The target is mitochondrial Cx9C motif-containing protein 4 from leotiomyceta, or possibly one domain of it: MEENACHPQACAIQDCLSKSNYNEDKCKRQIDALYECCNTFYQQHGDNASSVSCPKAGLLRLKMKQRGLEK

The starting binder is an antibody Fv: VH: EVQLVESGGGLVKPGGSLRLSCAASGFTFSSYAMHWVRQTPEKRLEWVATILKSGSNTYFPDSVKGRFTISRDNAKNSLYLQMNSLRAEDTAVYYCARGVTFFSLIPNSRMDVWGQGTTVTVSS VL: DIVMTQTPLSLSVTPGQPASISCKSSQRLESVFEDGLLNWYLQKPGQSPQLLIYYADKRASGVPDRFSGSGSGTDFTLKISRVEAEDVGVYYCMQAVKPPLTFGGGTKVEIK

The two are predicted to dock like this:
């Protein structure tokens, strides 16, 4: 595991947002991939863990619910 | 002590050019994004440019895009703003600011250290 | 562009009394990574701006605890629990969501 979990997924979002003038709708796949990666990270390390590439666990779950990604 | 010092301001006629410099000290310059923010005579703050830590990514608002260029020399701890085709509305105090950014993205950026500013006046 | 609207434009406060400044944005101030992407700056007379609050509610280093920020979405508030003479100046909010980074028009705080 790299020093910051989900780093590749965060980089993919950065690249996509830069190319789409920060239009998140054009980066749906990259965003969903990050959130799934971050969800796995919190399942493995607990909600009090942190990664610079991930939103906090509470915000993550809200975002995933809003996007239909929760189980 | 973390310090930013701008220089290069002055009086210039419309259509002219000016190059601003910002000297950084007291921190690892190459680890931070840097910004230029200007303050108009009406005291409004306007973001002018951002350059990420490697120097390869730059961002501008439409009002200056194509006329202004931002660059940095990490070996000299220096930030630059090249201003071309200057207009009266570019008259302002120009500040350089150190950016604390999340994951080198402009979102989540905050400007935690500001210089003292240098004045640019564009007048006939 | 995200428009930032501050109210009031100016505020005259008796020393020791609270002050409250509103900042409203034309879009929600959240990103993929974080919510509450709103910063507050203070520019004291004759000085450059200084960071007070980031992420809507986190005080920057060295900022007294009488300053507090709150809000989410599009509505944000800066409160000073007891205004002191050194708190005079112009307060600006700034959105940190996406370029162009945009500031509110400022709120001038004075002692009366």
């Amino acid at each position: 595991m790299e020093e910051n979990a989900c780093h590749p997924q965060a980089c993919a979002i950065q690249d996509c947002l830069s190319k789409s003038n920060y239009n998140e709708d054009k980066c749906k796949r990259q965003i969903d991939a990050l959130y799934e990666c971050c969800n796995t990270f919190y399942q493995q390390h607990g909600d009090n863990a942190s990664s610079v590439s991930c939103p906090k666990a509470g915000l993550l779950r809200l975002k995933m619910k809003q996007r239909g990604l929760e189980k | 002590e973390v310090q930013l010092v701008e220089s290069g301001g002055g009086l210039v006629k419309p259509g002219g050019s000016l190059r601003l410099s910002c000297a950084a000290s007291g921190f690892t310059f190459s680890s931070y994004a840097m910004h230029w923010v200007r303050q108009t005579p009406e005291k409004r703050l306007e973001w002018v440019a951002t350059i990420l830590k490697s120097g390869s990514n730059t961002y501008f608002p439409d009002s200056v895009k194509g006329r202004f260029t931002i660059s940095r020399d990490n070996a000299k701890n220096s930030l630059y703003l090249q201003m071309n085709s200057l207009r009266a509305e570019d008259t302002a105090v120009y500040y350089c600011a150190r950016g604390v950014t999340f994951f080198s993205l402009i979102p989540n950026s905050r400007m935690d250290v500001w210089g003292q500013g240098t004045t640019v006046t564009v007048s006939s | 562009d995200i428009v930032m609207t501050q109210t009031p434009l100016s505020l005259s406060v008796t020393p020791g009394q609270p002050a409250s400044i509103s900042c409203k944005s034309s879009q929600r101030l959240e990103s993929v990574f974080e919510d509450g992407l709103l910063n507050w700056y203070l520019q004291k007379p004759g000085q450059s701006p200084q960071l007070l609050i980031y992420y809507a509610d986190k005080r920057a280093s060295g900022v007294p605890d009488r300053f507090s920020g709150s809000g989410s979405g599009t509505d944000f508030t800066l409160k000073i629990s007891r205004v002191e003479a050194e708190d005079v100046g112009v307060y600006y909010c700034m959105q940190a969501v996406k370029p162009p980074l945009t500031f509110g028009g400022g709120t001038k705080v004075e002692i009366k």

Binder residues are marked HC (heavy chain) or LC (light chain), and unmarked residues belong to the target. Numbering is sequential along each chain. All structures and binding outcomes here are computed, not measured.

The site spans helices and loops of the target. In CDR-L1, LC V32 rests against I13, I31 and Y35, and LC F33 against A10, L34 and S53, while LC D35 touches L59 and LC E30 forms a salt bridge with K63. CDR-H3 reaches H7, A10, Q14, Y22 and V52, and CDR-L3 also meets Y22. The starting design is the first running best.

## Trial 1

Would the variant with HC F102->L, HC I106->F and LC F33->M bind less well than the running best?

Prediction: No, about as well, so the running best stays.

HC L102 gives up V52, while HC F106 gains backbone hydrogen bonds with Q14 and Y22. The flexible LC M33 leaves A10 and L34 to lie along S53, C54 and P55, and the K63 salt bridge passes from LC E30 to LC D35. Gains and losses may cancel.

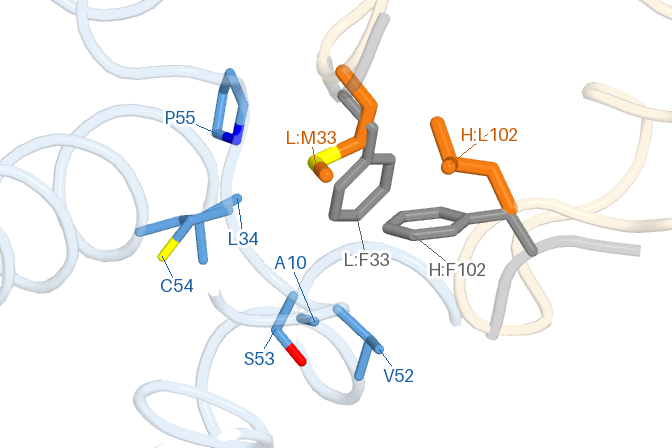
LC F33->M and HC F102->L near A10, L34 and V52 to P55, with old side chains gray, new ones orange and target residues blue. These views use one predicted model apiece and draw its polar contacts as dashes; the text follows the consensus of the predictions, so the two can differ.

## Trial 2

What is the effect of HC P107->L, LC V32->I and LC F33->N on binding?

Prediction: Negative.

The variant has no reliable pose, so its contacts are unknown. A small, polar asparagine plausibly suits A10 and L34 less than the ring of LC F33 does, but the other mutations also alter contact residues.

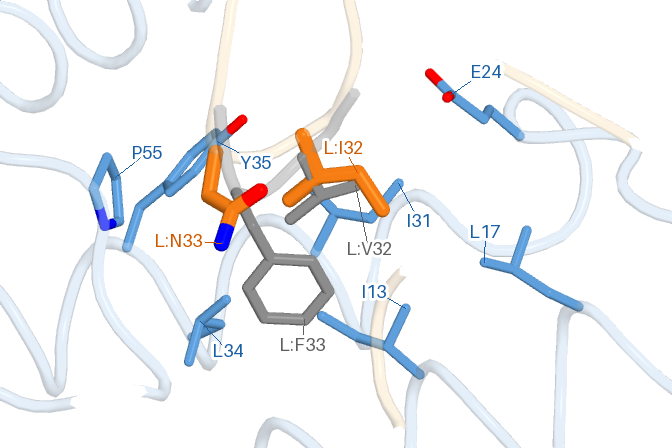
LC V32->I and LC F33->N near I13, I31, L34 and Y35.

## Trial 3

Could HC A33->S with HC F103->L boost binding?

Prediction: No, binding likely stays level.

HC position 33 makes no lasting contact either way. HC position 103 trades ring packing on H7 and A10 for a backbone hydrogen bond with Q14, apparently an even exchange.

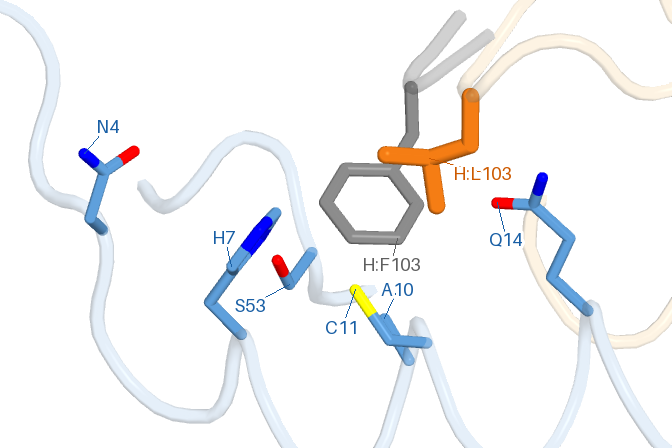
HC F103->L near H7, A10 and Q14.

## Trial 4

Can I make HC F103->L and LC D35->I without worrying about losing binding?

Prediction: No, binding likely drops.

The complex cannot be modelled with confidence. Since HC F103->L is tolerated in trial 3, suspicion falls on LC D35->I, which removes a negative charge beside L59 and within reach of K63.

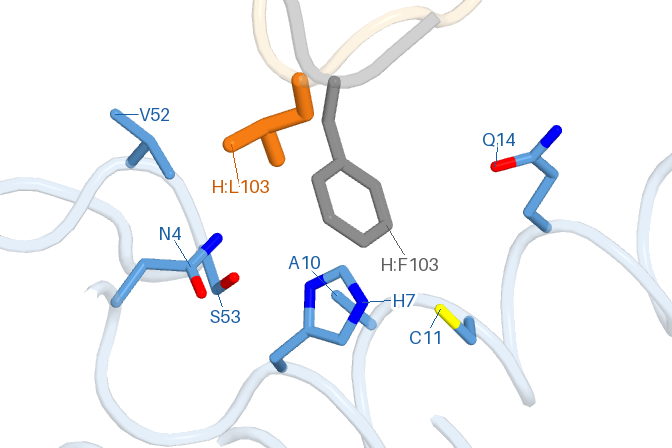
HC F103->L near H7, A10 and Q14, with the variant laid onto the earlier design's pose.

## Trial 5

Does the pair HC S104->Y and LC S31->Q improve binding, or is it a liability?

Prediction: It is a serious liability.

HC S104 only grazes Q14, and LC S31 grazes E24 and K63. Larger side chains may crowd these spots, but without a trustworthy pose neither mutation can be singled out.

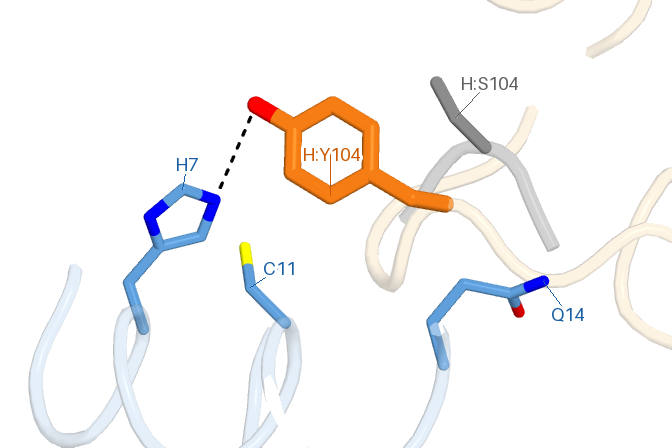
HC S104->Y near H7, C11 and Q14.

## Trial 6

What do HC L105->T, LC D35->V and LC K98->W do to affinity?

Prediction: They lower it sharply.

The original residues lie against Q14, L59 and Y22, respectively, and where their replacements sit is uncertain. LC D35 again loses its charge, though any of the three changes could contribute.

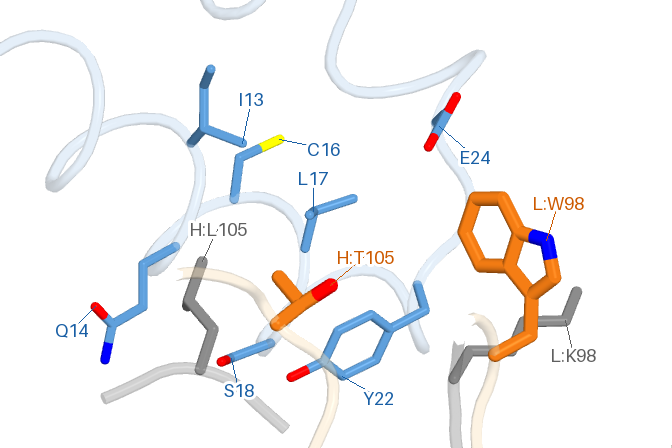
HC L105->T and LC K98->W near Q14, L17 and Y22, with the variant laid onto the earlier design's pose.

## Trial 7

Would the variant with HC L52->W and HC L105->D bind less well than the running best?

Prediction: No, about as well.

The large HC W52 reaches S18, where leucine has no stable contact. Nearby, HC N57 gains a hydrogen bond to S18 and HC Y59 meets Y22. These additions may offset the nearly lost contact between HC position 105 and Q14.

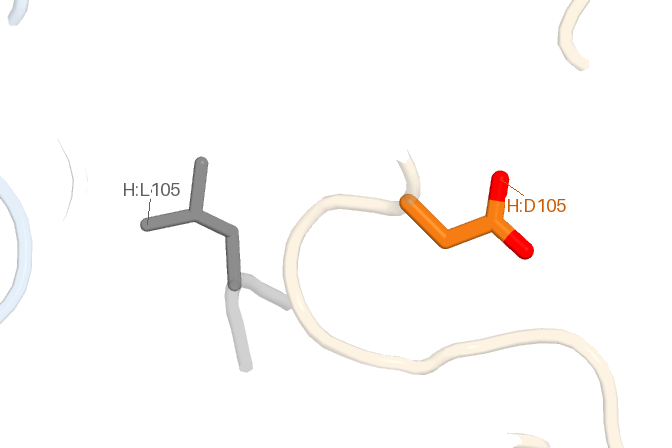
HC L105->D, with the old binder laid onto the new pose and no target residue close enough to draw.

## Trial 8

How do HC S104->N, LC V32->I and LC L37->V affect binding?

Prediction: Neutral.

LC I32 keeps valine's hydrophobic partners and its backbone hydrogen bond with Y35, and adds contact with E24, so an extra methyl group seems to fit. HC N104 still only brushes Q14, and LC position 37 stays out of the interface.

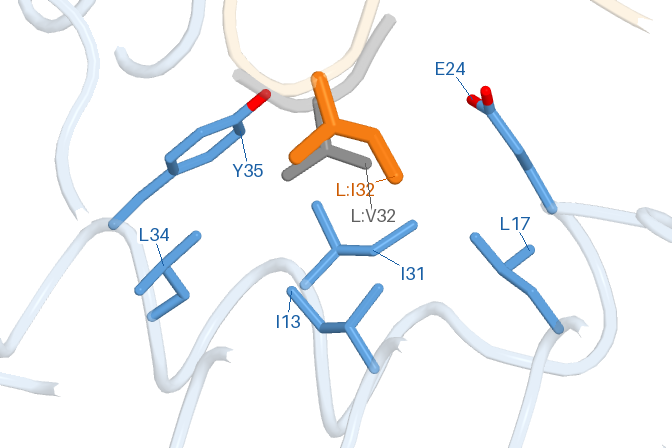
LC V32->I near I13, E24, I31 and Y35.

## Trial 9

Could HC S104->R with HC P107->V strengthen binding?

Prediction: No, it likely stays level.

HC R104 lies against Q14 and makes a backbone hydrogen bond with it, HC V107 preserves the Y22 contact, and HC F103 picks up V52. However, LC V32 loses I13 and LC K98 loses Y22, perhaps cancelling the gains.

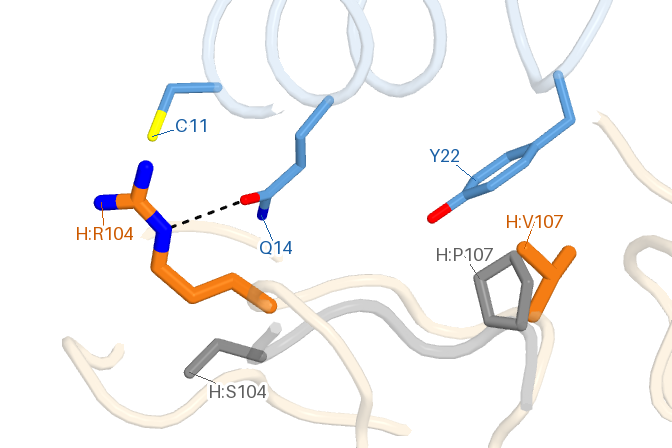
HC S104->R and HC P107->V near C11, Q14 and Y22.

## Trial 10

Can I order HC F103->T with LC D35->L and expect to keep binding?

Prediction: No, binding likely drops.

Threonine removes the ring that covers H7 and A10, and no dependable pose emerges. This is also the third weaker variant with a hydrophobic replacement for LC D35, which suggests, without proving, that the aspartate matters.

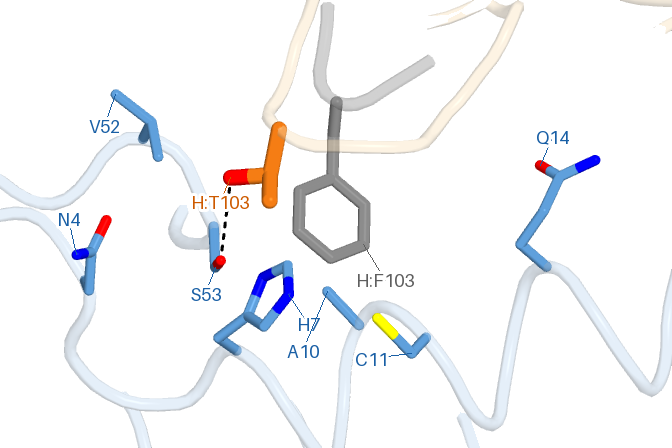
HC F103->T near H7, A10 and Q14.

## Trial 11

Does the pair HC F103->L and LC F33->W improve binding, or is it a liability?

Prediction: It improves binding, and both mutations enter the running best.

LC W33 keeps A10 and L34, adds I13 and C54, and hydrogen-bonds to the backbone of S53. Tryptophan offers a broader ring than phenylalanine, plus an NH donor, which suits a hydrophobic patch bordered by loop backbone. LC V32 also gains a backbone hydrogen bond with E24. HC L103 makes the same trade as in the neutral trial 3, so the tryptophan is the likelier source of the gain.

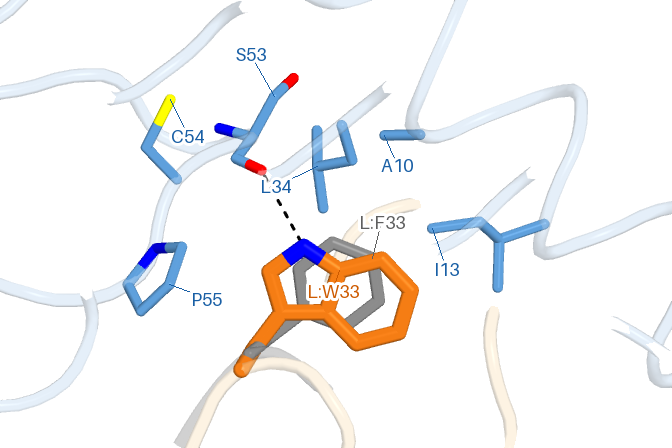
LC F33->W near A10, I13, L34, S53 and C54.

## Trial 12

What do LC W33->S and LC P99->L do to affinity?

Prediction: They lower it greatly.

Serine is too small to span the patch that tryptophan covers, and replacing LC P99 may disturb the loop against Y22. Both explanations are inferences, since the variant cannot be placed reliably.

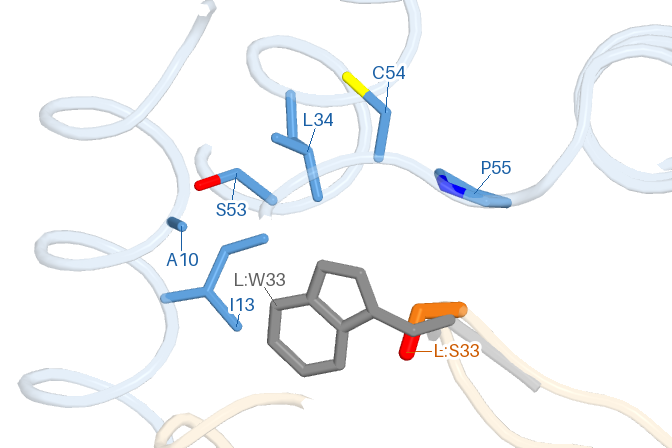
LC W33->S near A10, I13, L34 and S53.

## Trial 13

Would the variant with LC S31->D, LC W33->S and LC D35->W bind less well than the running best?

Prediction: Yes, far less well.

CDR-L1 loses its ring at LC position 33 and its charge beside L59. LC S31, which has a backbone hydrogen bond with K63, becomes an acid that might repel E24. The new pose is too uncertain to separate these effects.

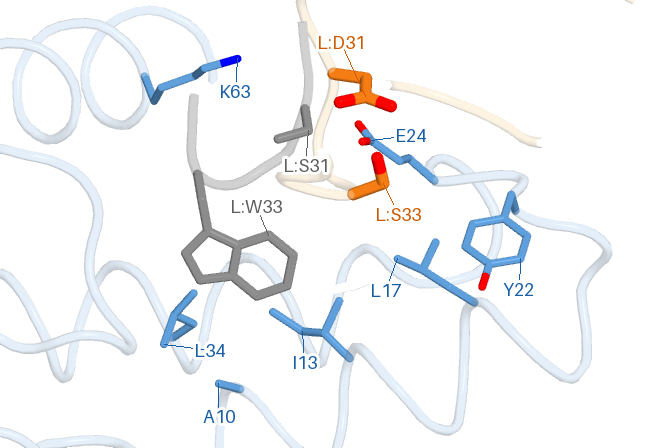
LC W33->S and LC S31->D near I13, E24, L34 and K63, with the variant laid onto the earlier design's pose.

## Trial 14

What is the effect of HC F102->I and HC L103->F on binding?

Prediction: Neutral, so the running best stays.

HC I102 nearly lets go of V52. The restored HC F103 covers H7, A10, V52 and S53 but gives up the Q14 hydrogen bond. That leucine is dispensable here further points to LC W33 as the useful change in trial 11.

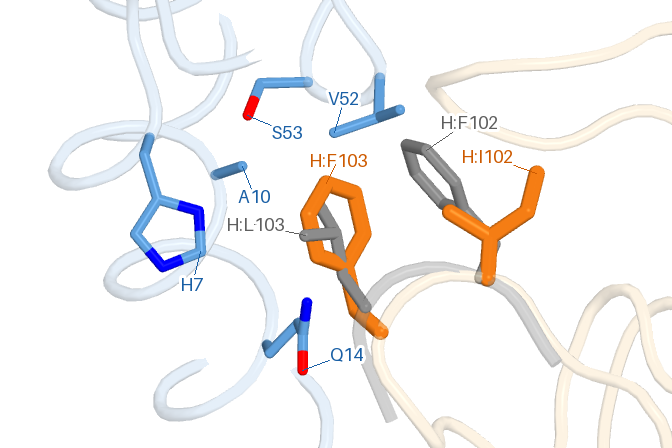
HC L103->F and HC F102->I near H7, A10, V52 and S53.

## Trial 15

Could HC L103->F, HC S104->N and HC P107->L boost binding?

Prediction: Yes, they likely do, and all three enter the running best.

HC F103 rests on A10 while HC N104 takes over the backbone hydrogen bond with Q14, so the loop has both interactions. HC L107 eases away from Y22 and HC F102 leaves V52, but HC L105 now reaches L17 and Y22, and HC Y59 hydrogen-bonds to Y22. Removing proline may let CDR-H3 settle differently, although no single mutation can claim the gain.

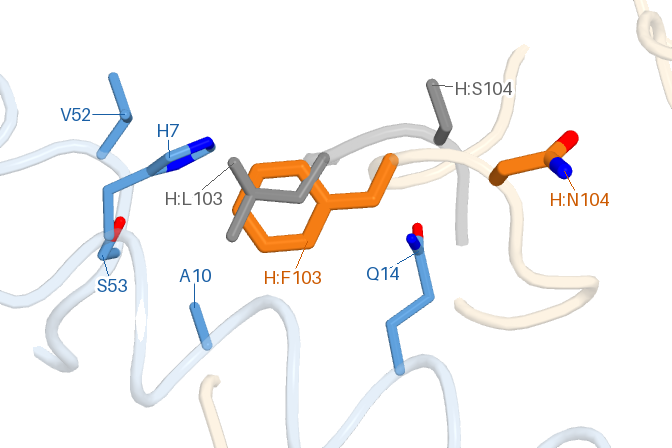
HC L103->F and HC S104->N near H7, A10 and Q14.

## Trial 16

Can I make HC N104->G and LC W33->I without risking binding?

Prediction: No, binding likely drops steeply.

Isoleucine is hydrophobic, but it lacks tryptophan's donor for S53 and the breadth that now extends to L17. Glycine may also loosen the loop at Q14. No reliable pose shows which matters more.

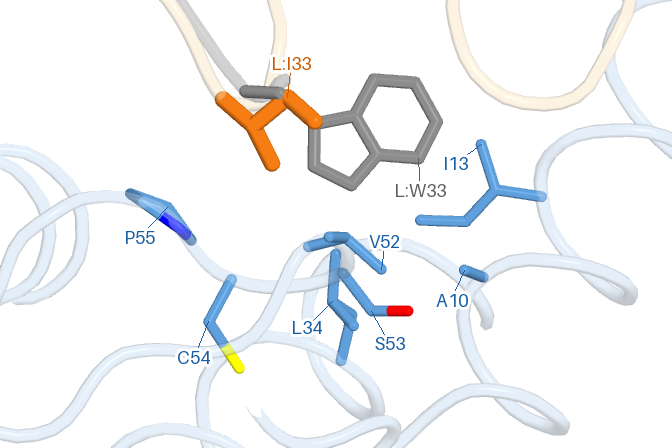
LC W33->I near A10, I13, L34 and S53.

## Trial 17

Do HC L52->A, LC E30->Y and LC V32->I improve binding, or are they a liability?

Prediction: They are a major liability.

LC Y30 still touches K63 but cannot form the salt bridge. LC I32 keeps its packing yet loses the backbone hydrogen bond with E24, and HC position 52 stays out of contact. HC N104 loses its bond with Q14 and LC K98 leaves Y22, though HC F103 regains H7. Since LC V32->I is tolerated in trial 8, the lost charge pair is a plausible cause, but it is not isolated.

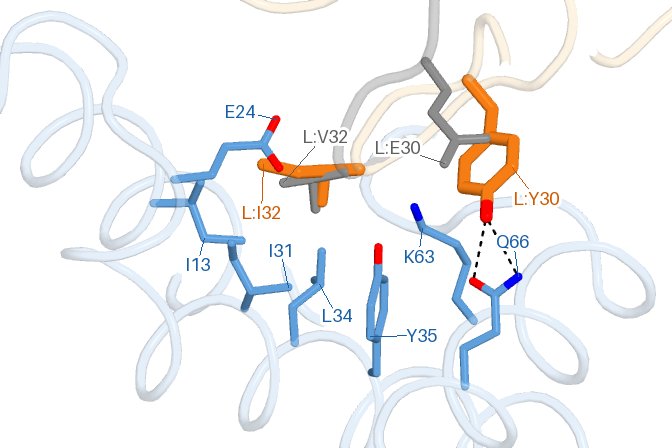
LC V32->I and LC E30->Y near I13, E24, Y35 and K63.

## The overall best

The best design comes from trial 15: VH: EVQLVESGGGLVKPGGSLRLSCAASGFTFSSYAMHWVRQTPEKRLEWVATILKSGSNTYFPDSVKGRFTISRDNAKNSLYLQMNSLRAEDTAVYYCARGVTFFNLILNSRMDVWGQGTTVTVSS VL: DIVMTQTPLSLSVTPGQPASISCKSSQRLESVWEDGLLNWYLQKPGQSPQLLIYYADKRASGVPDRFSGSGSGTDFTLKISRVEAEDVGVYYCMQAVKPPLTFGGGTKVEIK

It differs from the start by HC S104->N, HC P107->L and LC F33->W. It is predicted to bind far better than the start, with moderate confidence in the modelled interface.

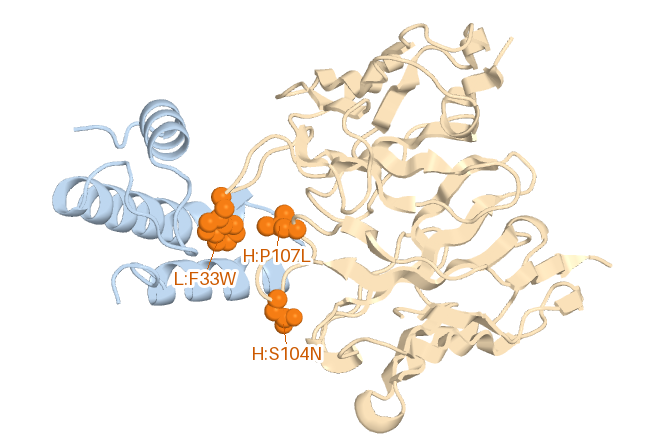
The whole final complex, with the target pale blue, the binder pale orange and the side chains that differ from the start as orange spheres.

## What this target wants

The predictions favor a hydrophobic anchor in CDR-L1. Tryptophan at LC position 33 covers A10, I13, L17, L34 and C54 and hydrogen-bonds to the S53 backbone, while a branched aliphatic residue such as LC V32 meets I13, I31 and Y35. They also favor keeping the flanking acids: LC E30 for K63 and, more tentatively, LC D35, whose role the final contacts do not explain.

In CDR-H3, the favored combination puts HC F103 on A10, HC N104 at Q14 and HC L105 across Q14, L17 and Y22, with leucine at HC position 107. HC Y59, HC I106, LC K98 and LC P99 complete the surroundings of Y22. CDR-H3 tolerates a range of mutations, often trading one contact for another.

The predictions argue against serine, asparagine or isoleucine at LC position 33, hydrophobic or aromatic replacements for the two acids, and pairing HC Y104 with LC Q31. Each warning comes from mutations made in combination, so the evidence on any one residue is indirect.